The target is a tail assembly chaperone from an unclassified Caudoviricetes phage, or possibly one domain of it.

Target sequence: MTTKSLFSAFKTDANAETHGVWIPFQEANIEVLIARAGGRNHGYLRAESAIAAEHMDRLENMPPEEFAALLAPAYAKHIVLDIRGEGFVGEDGQPMQATPEVITELLVALPDFFDMIRYVAKNRAVFQKAKEDAIAGN

The site is mostly helical. Target residues Ala52, Met56, Leu59, Met62, Pro64 and Phe67 offer a nonpolar surface, accompanied by acidic Glu48, Asp57 and Glu60 and basic Arg46, Arg118 and Lys122. The binder is a 66-residue minibinder that meets this site mainly through its first and third helices.

Starting binder: MTVGEYFRAIVEAAKEPDKAVAIRKGDALLQALYDEHKETNPLAGDIYDMWRDALRYQVDTGVDVN

Structure prediction before any mutation:
Amino acid sequence: MTTKSLFSAFKTDANAETHGVWIPFQEANIEVLIARAGGRNHGYLRAESAIAAEHMDRLENMPPEEFAALLAPAYAKHIVLDIRGEGFVGEDGQPMQATPEVITELLVALPDFFDMIRYVAKNRAVFQKAKEDAIAGN
Amino acid sequence: MTVGEYFRAIVEAAKEPDKAVAIRKGDALLQALYDEHKETNPLAGDIYDMWRDALRYQVDTGVDVN
Repeated sequence: MTTKSLFSAFKTDANAETHGVWIPFQEANIEVLIARAGGRNHGYLRAESAIAAEHMDRLENMPPEEFAALLAPAYAKHIVLDIRGEGFVGEDGQPMQATPEVITELLVALPDFFDMIRYVAKNRAVFQKAKEDAIAGN
Repeated sequence: MTVGEYFRAIVEAAKEPDKAVAIRKGDALLQALYDEHKETNPLAGDIYDMWRDALRYQVDTGVDVN
């Protein structure tokens, strides 16, 4: 346990940022292993930068759903590292595999789910080693 | 300026040999980008975040993002 301080407020765990933290999504009865969209997750930062460079002239007029579709593969590879739980089933009720291809399709198909993942992945507090506290247990 | 023109300017700012100067120039461009586009482009916040990440990454590593 740490007291409130500069380090307790801002220091993050590099391992958590790259290998992820299990985050419960209780309403769907799943957990998602989420790495940071930033910080020391250099794989994601390179993928994000490549998207930026490739599409810079299109972003001014790009529909948000097209932007999400561009971002989804980068999240599936570098951010959404695994999904588990009884709720991780397709619309037909059959089990799914947490492959990058499946996750990409899910993020595109379920924009509100993708938005929640993006919110968690950008939250510094989720990736603090300080312990214990279940930051995204909402 | 267009979003693309801002990106190109930020990439050039990130090449400043003094990292503090690079960040200061890049952050000014990021603020201008956001202020100019926030009311007309629903992606303005995402673009701001993406360009900021690119700026920091290029300054920290020396890898040209363009």

All structures and binding effects here are predictions, not measurements, and may be mistaken. Each trial changes the binder and is compared with the reference, the best design so far.

## Trial 1: positions 50 and 57

What does p.Met50Phe + p.Tyr57Trp do to the starting design? It underperforms badly in silico, with no reliable binding pose. In the reference, binder Met50 lies against target Glu48, Ala52 and Phe67, while binder Tyr57 touches target His42, Leu45 and Arg46 and hydrogen-bonds to that arginine. Phenylalanine is stiffer than methionine, and tryptophan lacks tyrosine's hydroxyl, so either change could be responsible.

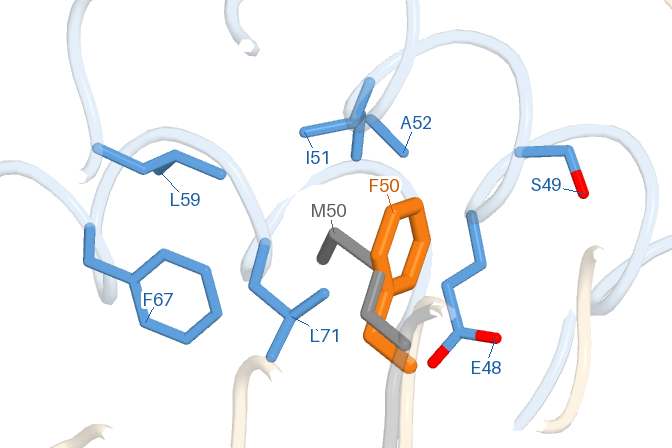
The p.Met50Phe change, overlaid on the reference pose near target Glu48, Ala52 and Phe67, with the old side chain gray, the new one orange and target residues blue. The close-ups each come from a single predicted structure, whose polar contacts are dashed; a bond that most other predictions lack is treated as absent in the text.

## Trial 2: position 43

How does p.Leu43Tyr fare? In silico, it underperforms by a wide margin. Binder Leu43, in the third helix, nestles against target Met62, Pro64 and Phe67, whereas the tyrosine variant cannot be placed with confidence. A rigid ring with a polar tip may fit this nonpolar patch poorly.

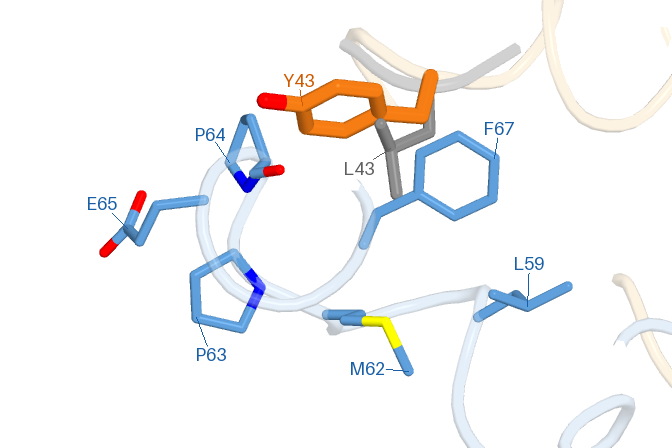
The p.Leu43Tyr change, overlaid on the reference pose near target Met62, Pro64 and Phe67.

## Trial 3: position 49

What follows from p.Asp49Asn? The variant greatly underperforms in silico. Binder Asp49, also in the third helix, forms a salt bridge with target Lys122, and no dependable pose emerges once it is replaced. Asparagine keeps nearly the same shape without the negative charge, which suggests that the charge matters.

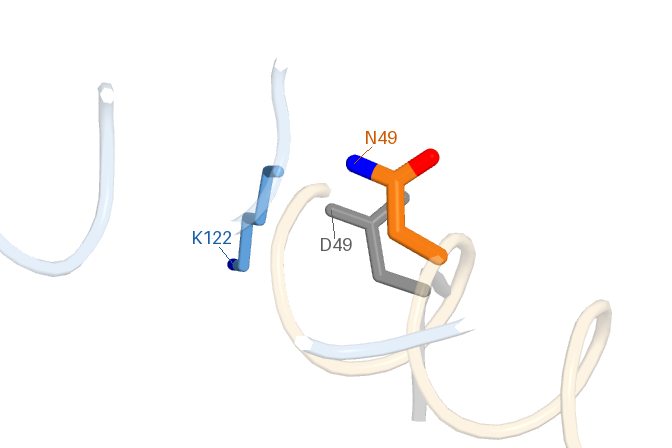
The p.Asp49Asn change beside target Lys122.

## Trial 4: positions 3 and 50

Where does p.Val3Leu + p.Met50Phe leave the design? It underperforms heavily in silico, and its placement is uncertain. Binder Val3, in the first helix, rests against target Glu60 and makes a backbone hydrogen bond to it. Both changes add bulk at contact points, but this trial alone cannot separate their effects.

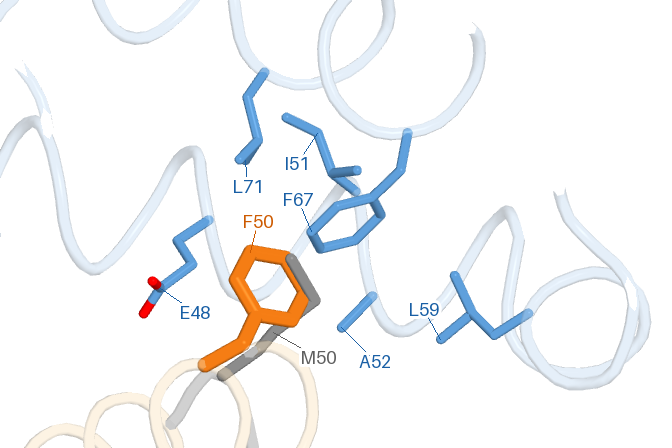
The p.Met50Phe change among target Glu48, Ala52, Leu59 and Phe67.

## Trial 5: position 3

What is the effect of p.Val3Tyr? It underperforms the reference in silico and yields no trustworthy pose. Tyrosine retains the backbone group that bonds to target Glu60, but its much larger side chain might keep the helix from approaching closely enough.

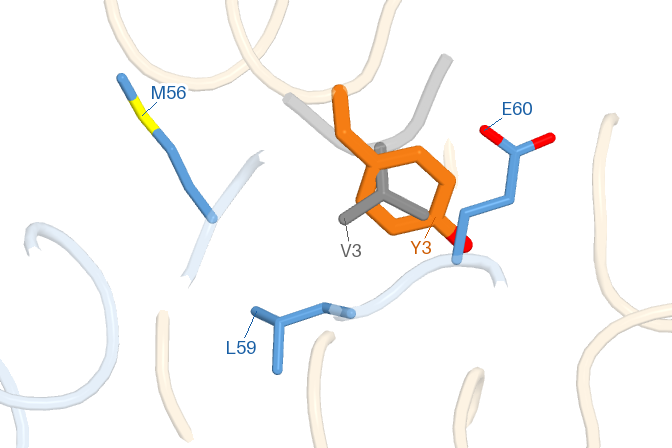
The p.Val3Tyr change near target Met56, Leu59 and Glu60.

## Trial 6: position 3

And p.Val3Leu by itself? This variant also underperforms in silico, with its pose unresolved. Even a modest enlargement seems unwelcome beside target Glu60, so compact valine probably fits best of the three. The loss is smaller than in trial 4, implying that p.Met50Phe did further harm there.

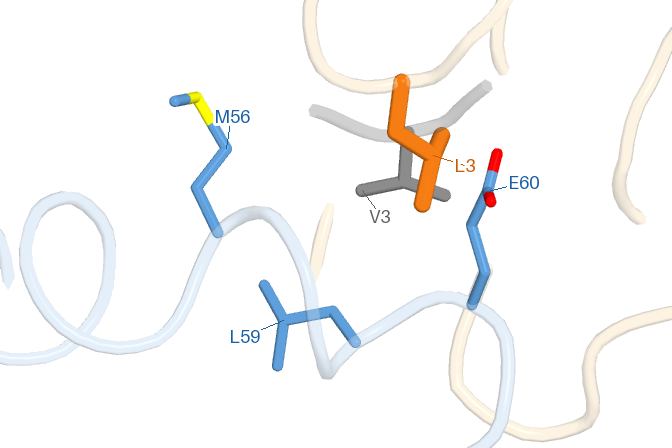
The p.Val3Leu change near target Met56, Leu59 and Glu60.

## Trial 7: position 65

How does p.Val65Leu compare? It outperforms the starting design in silico and becomes the reference. Binder position 65, in the loop at the end of the chain, touches target Ser49 as either valine or leucine. The longer side chain may cover that spot better, though the unchanged contact does not explain the gain.

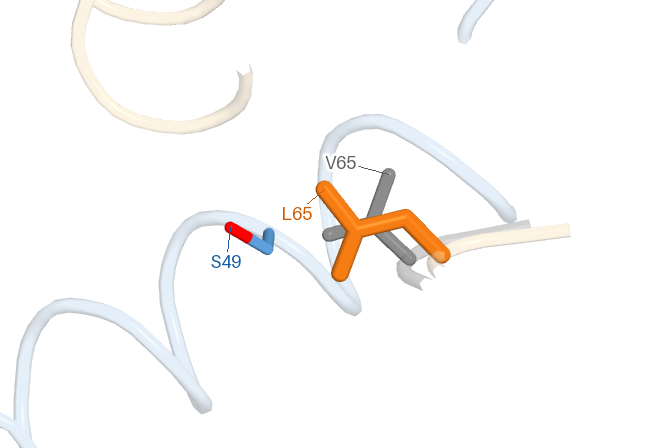
The p.Val65Leu change beside target Ser49.

## Trial 8: position 46

What happens with p.Asp46Asn? The design underperforms sharply in silico and has no convincing pose. Binder Asp46, in the third helix, leans on target Phe67 and forms salt bridges with target Arg118 and Lys122. A neutral amide can hydrogen-bond but cannot balance those positive charges, the likely reason for the loss.

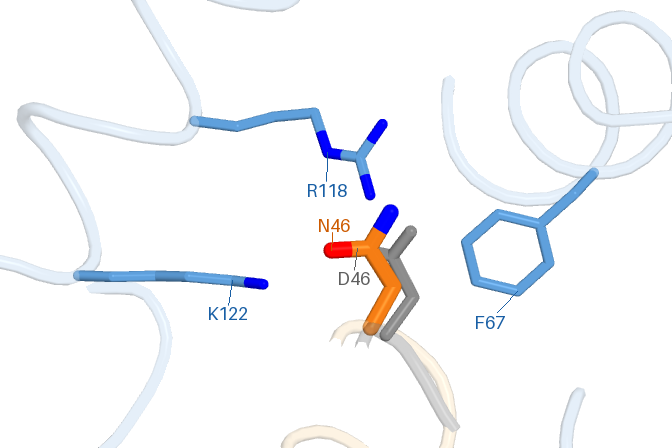
The p.Asp46Asn change, overlaid on the reference pose near target Phe67, Arg118 and Lys122.

## Trial 9: position 46

What does p.Asp46Tyr bring? It underperforms severely in silico, leaving the binding mode undefined. A ring could in principle stack on target Phe67 or against the neighboring cations. Any such benefit apparently fails to replace the aspartate's salt bridges.

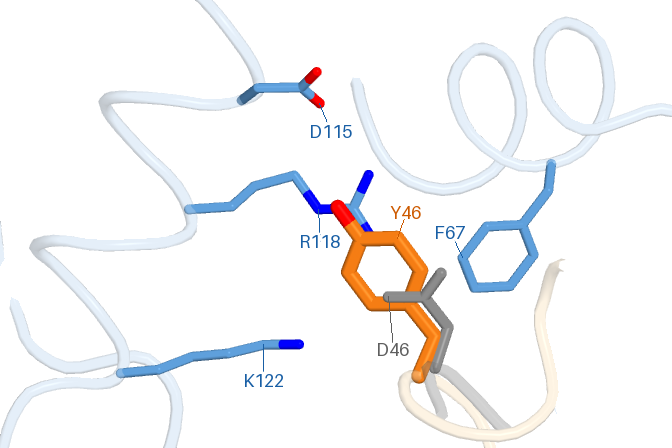
The p.Asp46Tyr change, overlaid on the reference pose near target Phe67, Asp115, Arg118 and Lys122.

## Trial 10: positions 37 and 43

How does the pair p.His37Lys + p.Leu43Trp perform? In silico, it underperforms by a long way, and no credible pose is found. Binder His37, in the second helix, only grazes target Glu60 in the reference. Lysine could complement that acid, while tryptophan may crowd the patch that binder Leu43 occupies. Their separate effects cannot be read from this result.

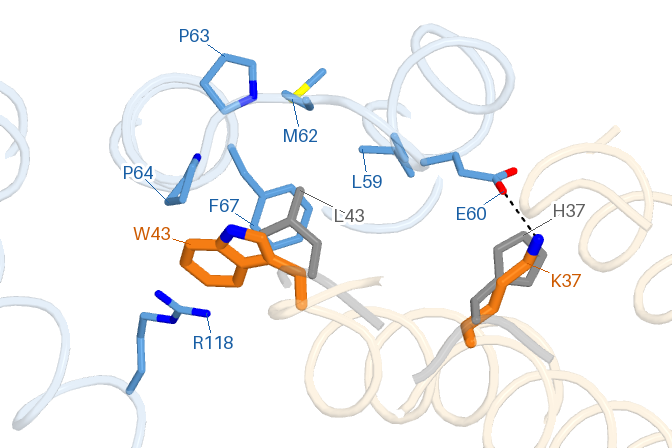
The p.His37Lys + p.Leu43Trp changes near target Glu60, Met62, Pro64 and Phe67.

## Trial 11: position 53

What comes of p.Asp53Ile? The variant underperforms dramatically in silico and cannot be positioned reliably. Binder Asp53, in the third helix, touches target Leu45 and sits close to the like charge of target Glu48. Isoleucine would remove that repulsion and offer a nonpolar surface, so the contacts do not account for the result. Its branched shape may simply fit poorly.

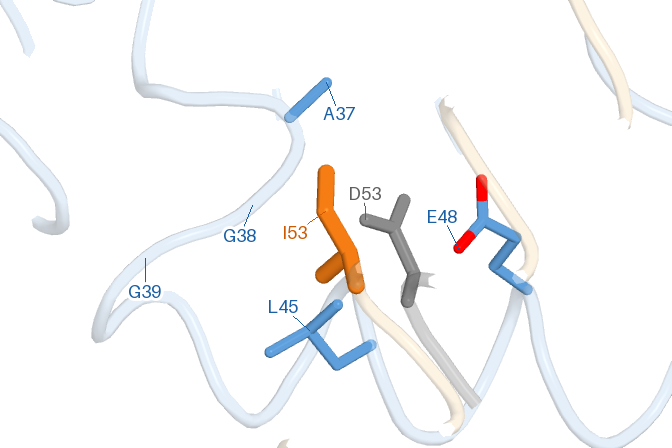
The p.Asp53Ile change, overlaid on the reference pose near target Ala37, Leu45 and Glu48.

## Trial 12: position 46

How does p.Asp46Leu turn out? It strongly underperforms in silico, again without a dependable pose. Leucine might suit target Phe67, but it offers no charge to target Arg118 or Lys122. Amide, aromatic and aliphatic replacements have all lost heavily here, pointing to the negative charge as the missing feature.

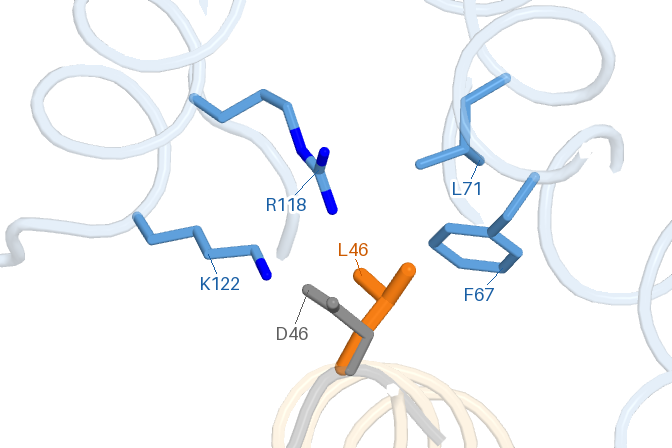
The p.Asp46Leu change, overlaid on the reference pose near target Phe67, Leu71, Arg118 and Lys122.

## Trial 13: position 51

What does p.Trp51Phe do? It outperforms the reference in silico by a large margin and replaces it, keeping Leu65. Binder Trp51, in the third helix, contacts target Ala52, Met56 and Leu59; phenylalanine keeps Ala52 and Leu59 but gives up Met56.

Elsewhere, binder His37 now presses against target Glu60, and binder Ala54 reaches target Ser49. Binder Asn41 loses its hydrogen bond to the backbone of target Leu59, and binder Pro42 leaves target Pro64. The smaller ring may let the binder settle into a better fit, outweighing the contacts it sheds.

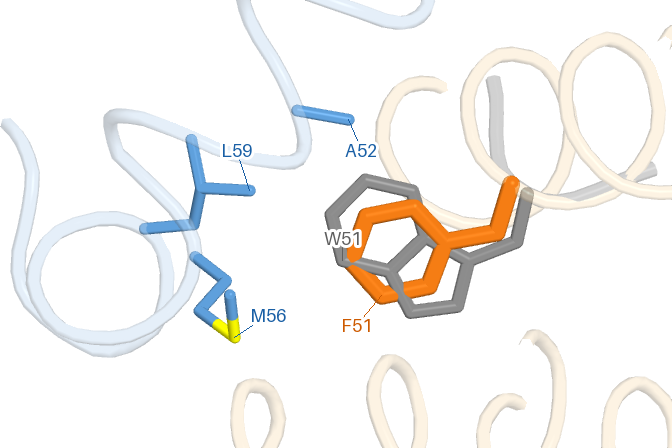
The p.Trp51Phe change among target Ala52, Met56 and Leu59.

## Trial 14: positions 54 and 65

What is the result of p.Ala54Val + p.Leu65Val? The pair outperforms the reference in silico and is carried forward with Phe51. Binder position 54, in the third helix, and loop position 65 both touch target Ser49 before and after. One side chain grows while the other returns to its starting size, perhaps sharing the space around the serine better. Neither change is tested alone in this background, so the credit goes to the pair.

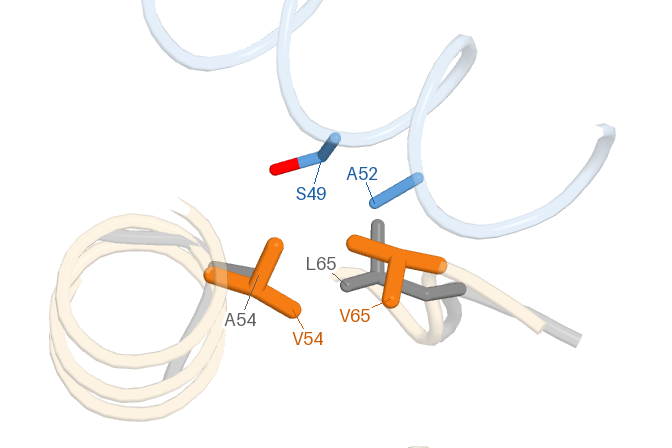
The p.Ala54Val + p.Leu65Val changes near target Ser49 and Ala52.

## Trial 15: position 43

How does p.Leu43Met measure up? It roughly matches the reference in silico and is not kept. Binder Met43 retains leucine's contacts with target Pro64 and Phe67 but loses Met62, and binder Phe51 slips off target Ala52. A flexible nonpolar chain of similar size seems an adequate substitute.

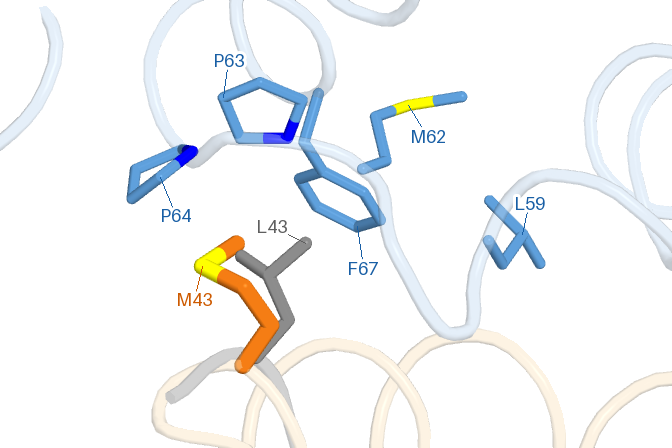
The p.Leu43Met change near target Met62, Pro64 and Phe67.

## Trial 16: position 43

What about p.Leu43Trp on its own? It underperforms in silico, so the reference stands. Binder Trp43 gains a hydrogen bond to the backbone of target Leu59 and lies along target Met62, Pro63 and Pro64, but no longer touches Phe67. Leucine and methionine both reach Phe67, which suggests that fitting against this ring matters more than the new bond. As with tyrosine, a large aromatic side chain seems ill suited here.

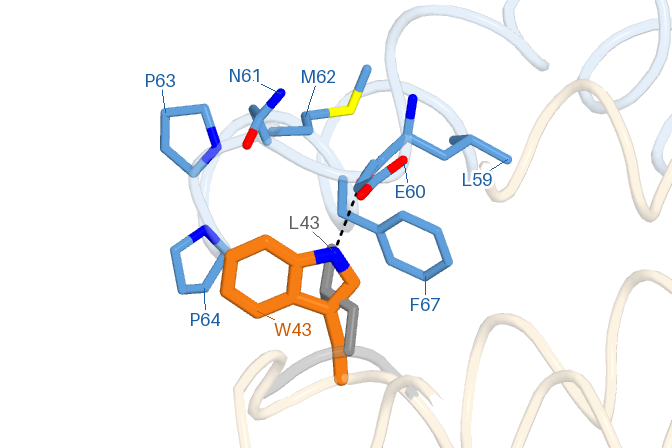
The p.Leu43Trp change near target Leu59, Met62, Pro63, Pro64 and Phe67.

## What this target wants

The best design comes from trial 14 and differs from the start by p.Trp51Phe + p.Ala54Val. It far outperforms the starting design in silico, and its interface is predicted with confidence.

Final binder: MTVGEYFRAIVEAAKEPDKAVAIRKGDALLQALYDEHKETNPLAGDIYDMFRDVLRYQVDTGVDVN

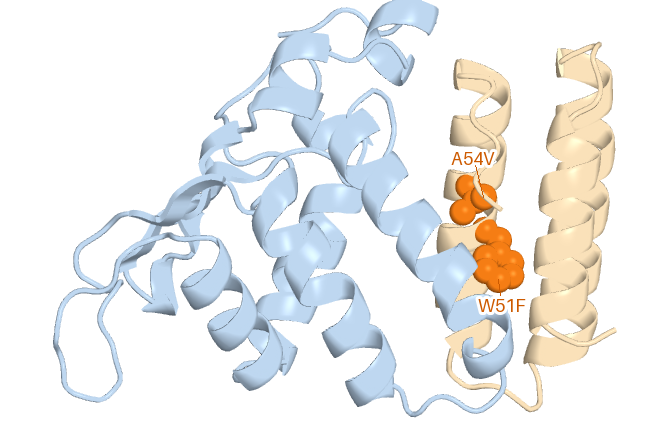
The final complex, with the target pale blue, the binder pale orange and the side chains that differ from the start as orange spheres.

The predictions favor a nonpolar center of moderately sized side chains, mostly on the binder's third helix. Position 43 takes leucine or methionine against target Pro64 and Phe67. Binder Met50 spans target Glu48, Ala52 and Phe67, and position 51 prefers phenylalanine to tryptophan against target Ala52 and Leu59. Valines at binder positions 54 and 65 work together at target Ser49, and compact Val3 suits target Glu60.

They also favor negative charge facing the target's basic patch: in the final model, binder Asp46 pairs with target Arg118, and binder Asp49 with target Lys122. Binder Phe7, Arg8, Asn41 and Ile47 contribute contacts but are untested, while His37 and Tyr57 are changed only in combination.

The changes to avoid, by these predictions, are neutral replacements at binder positions 46 and 49, large rings at 43, side chains bigger than valine at 3, isoleucine at 53, and probably phenylalanine at 50.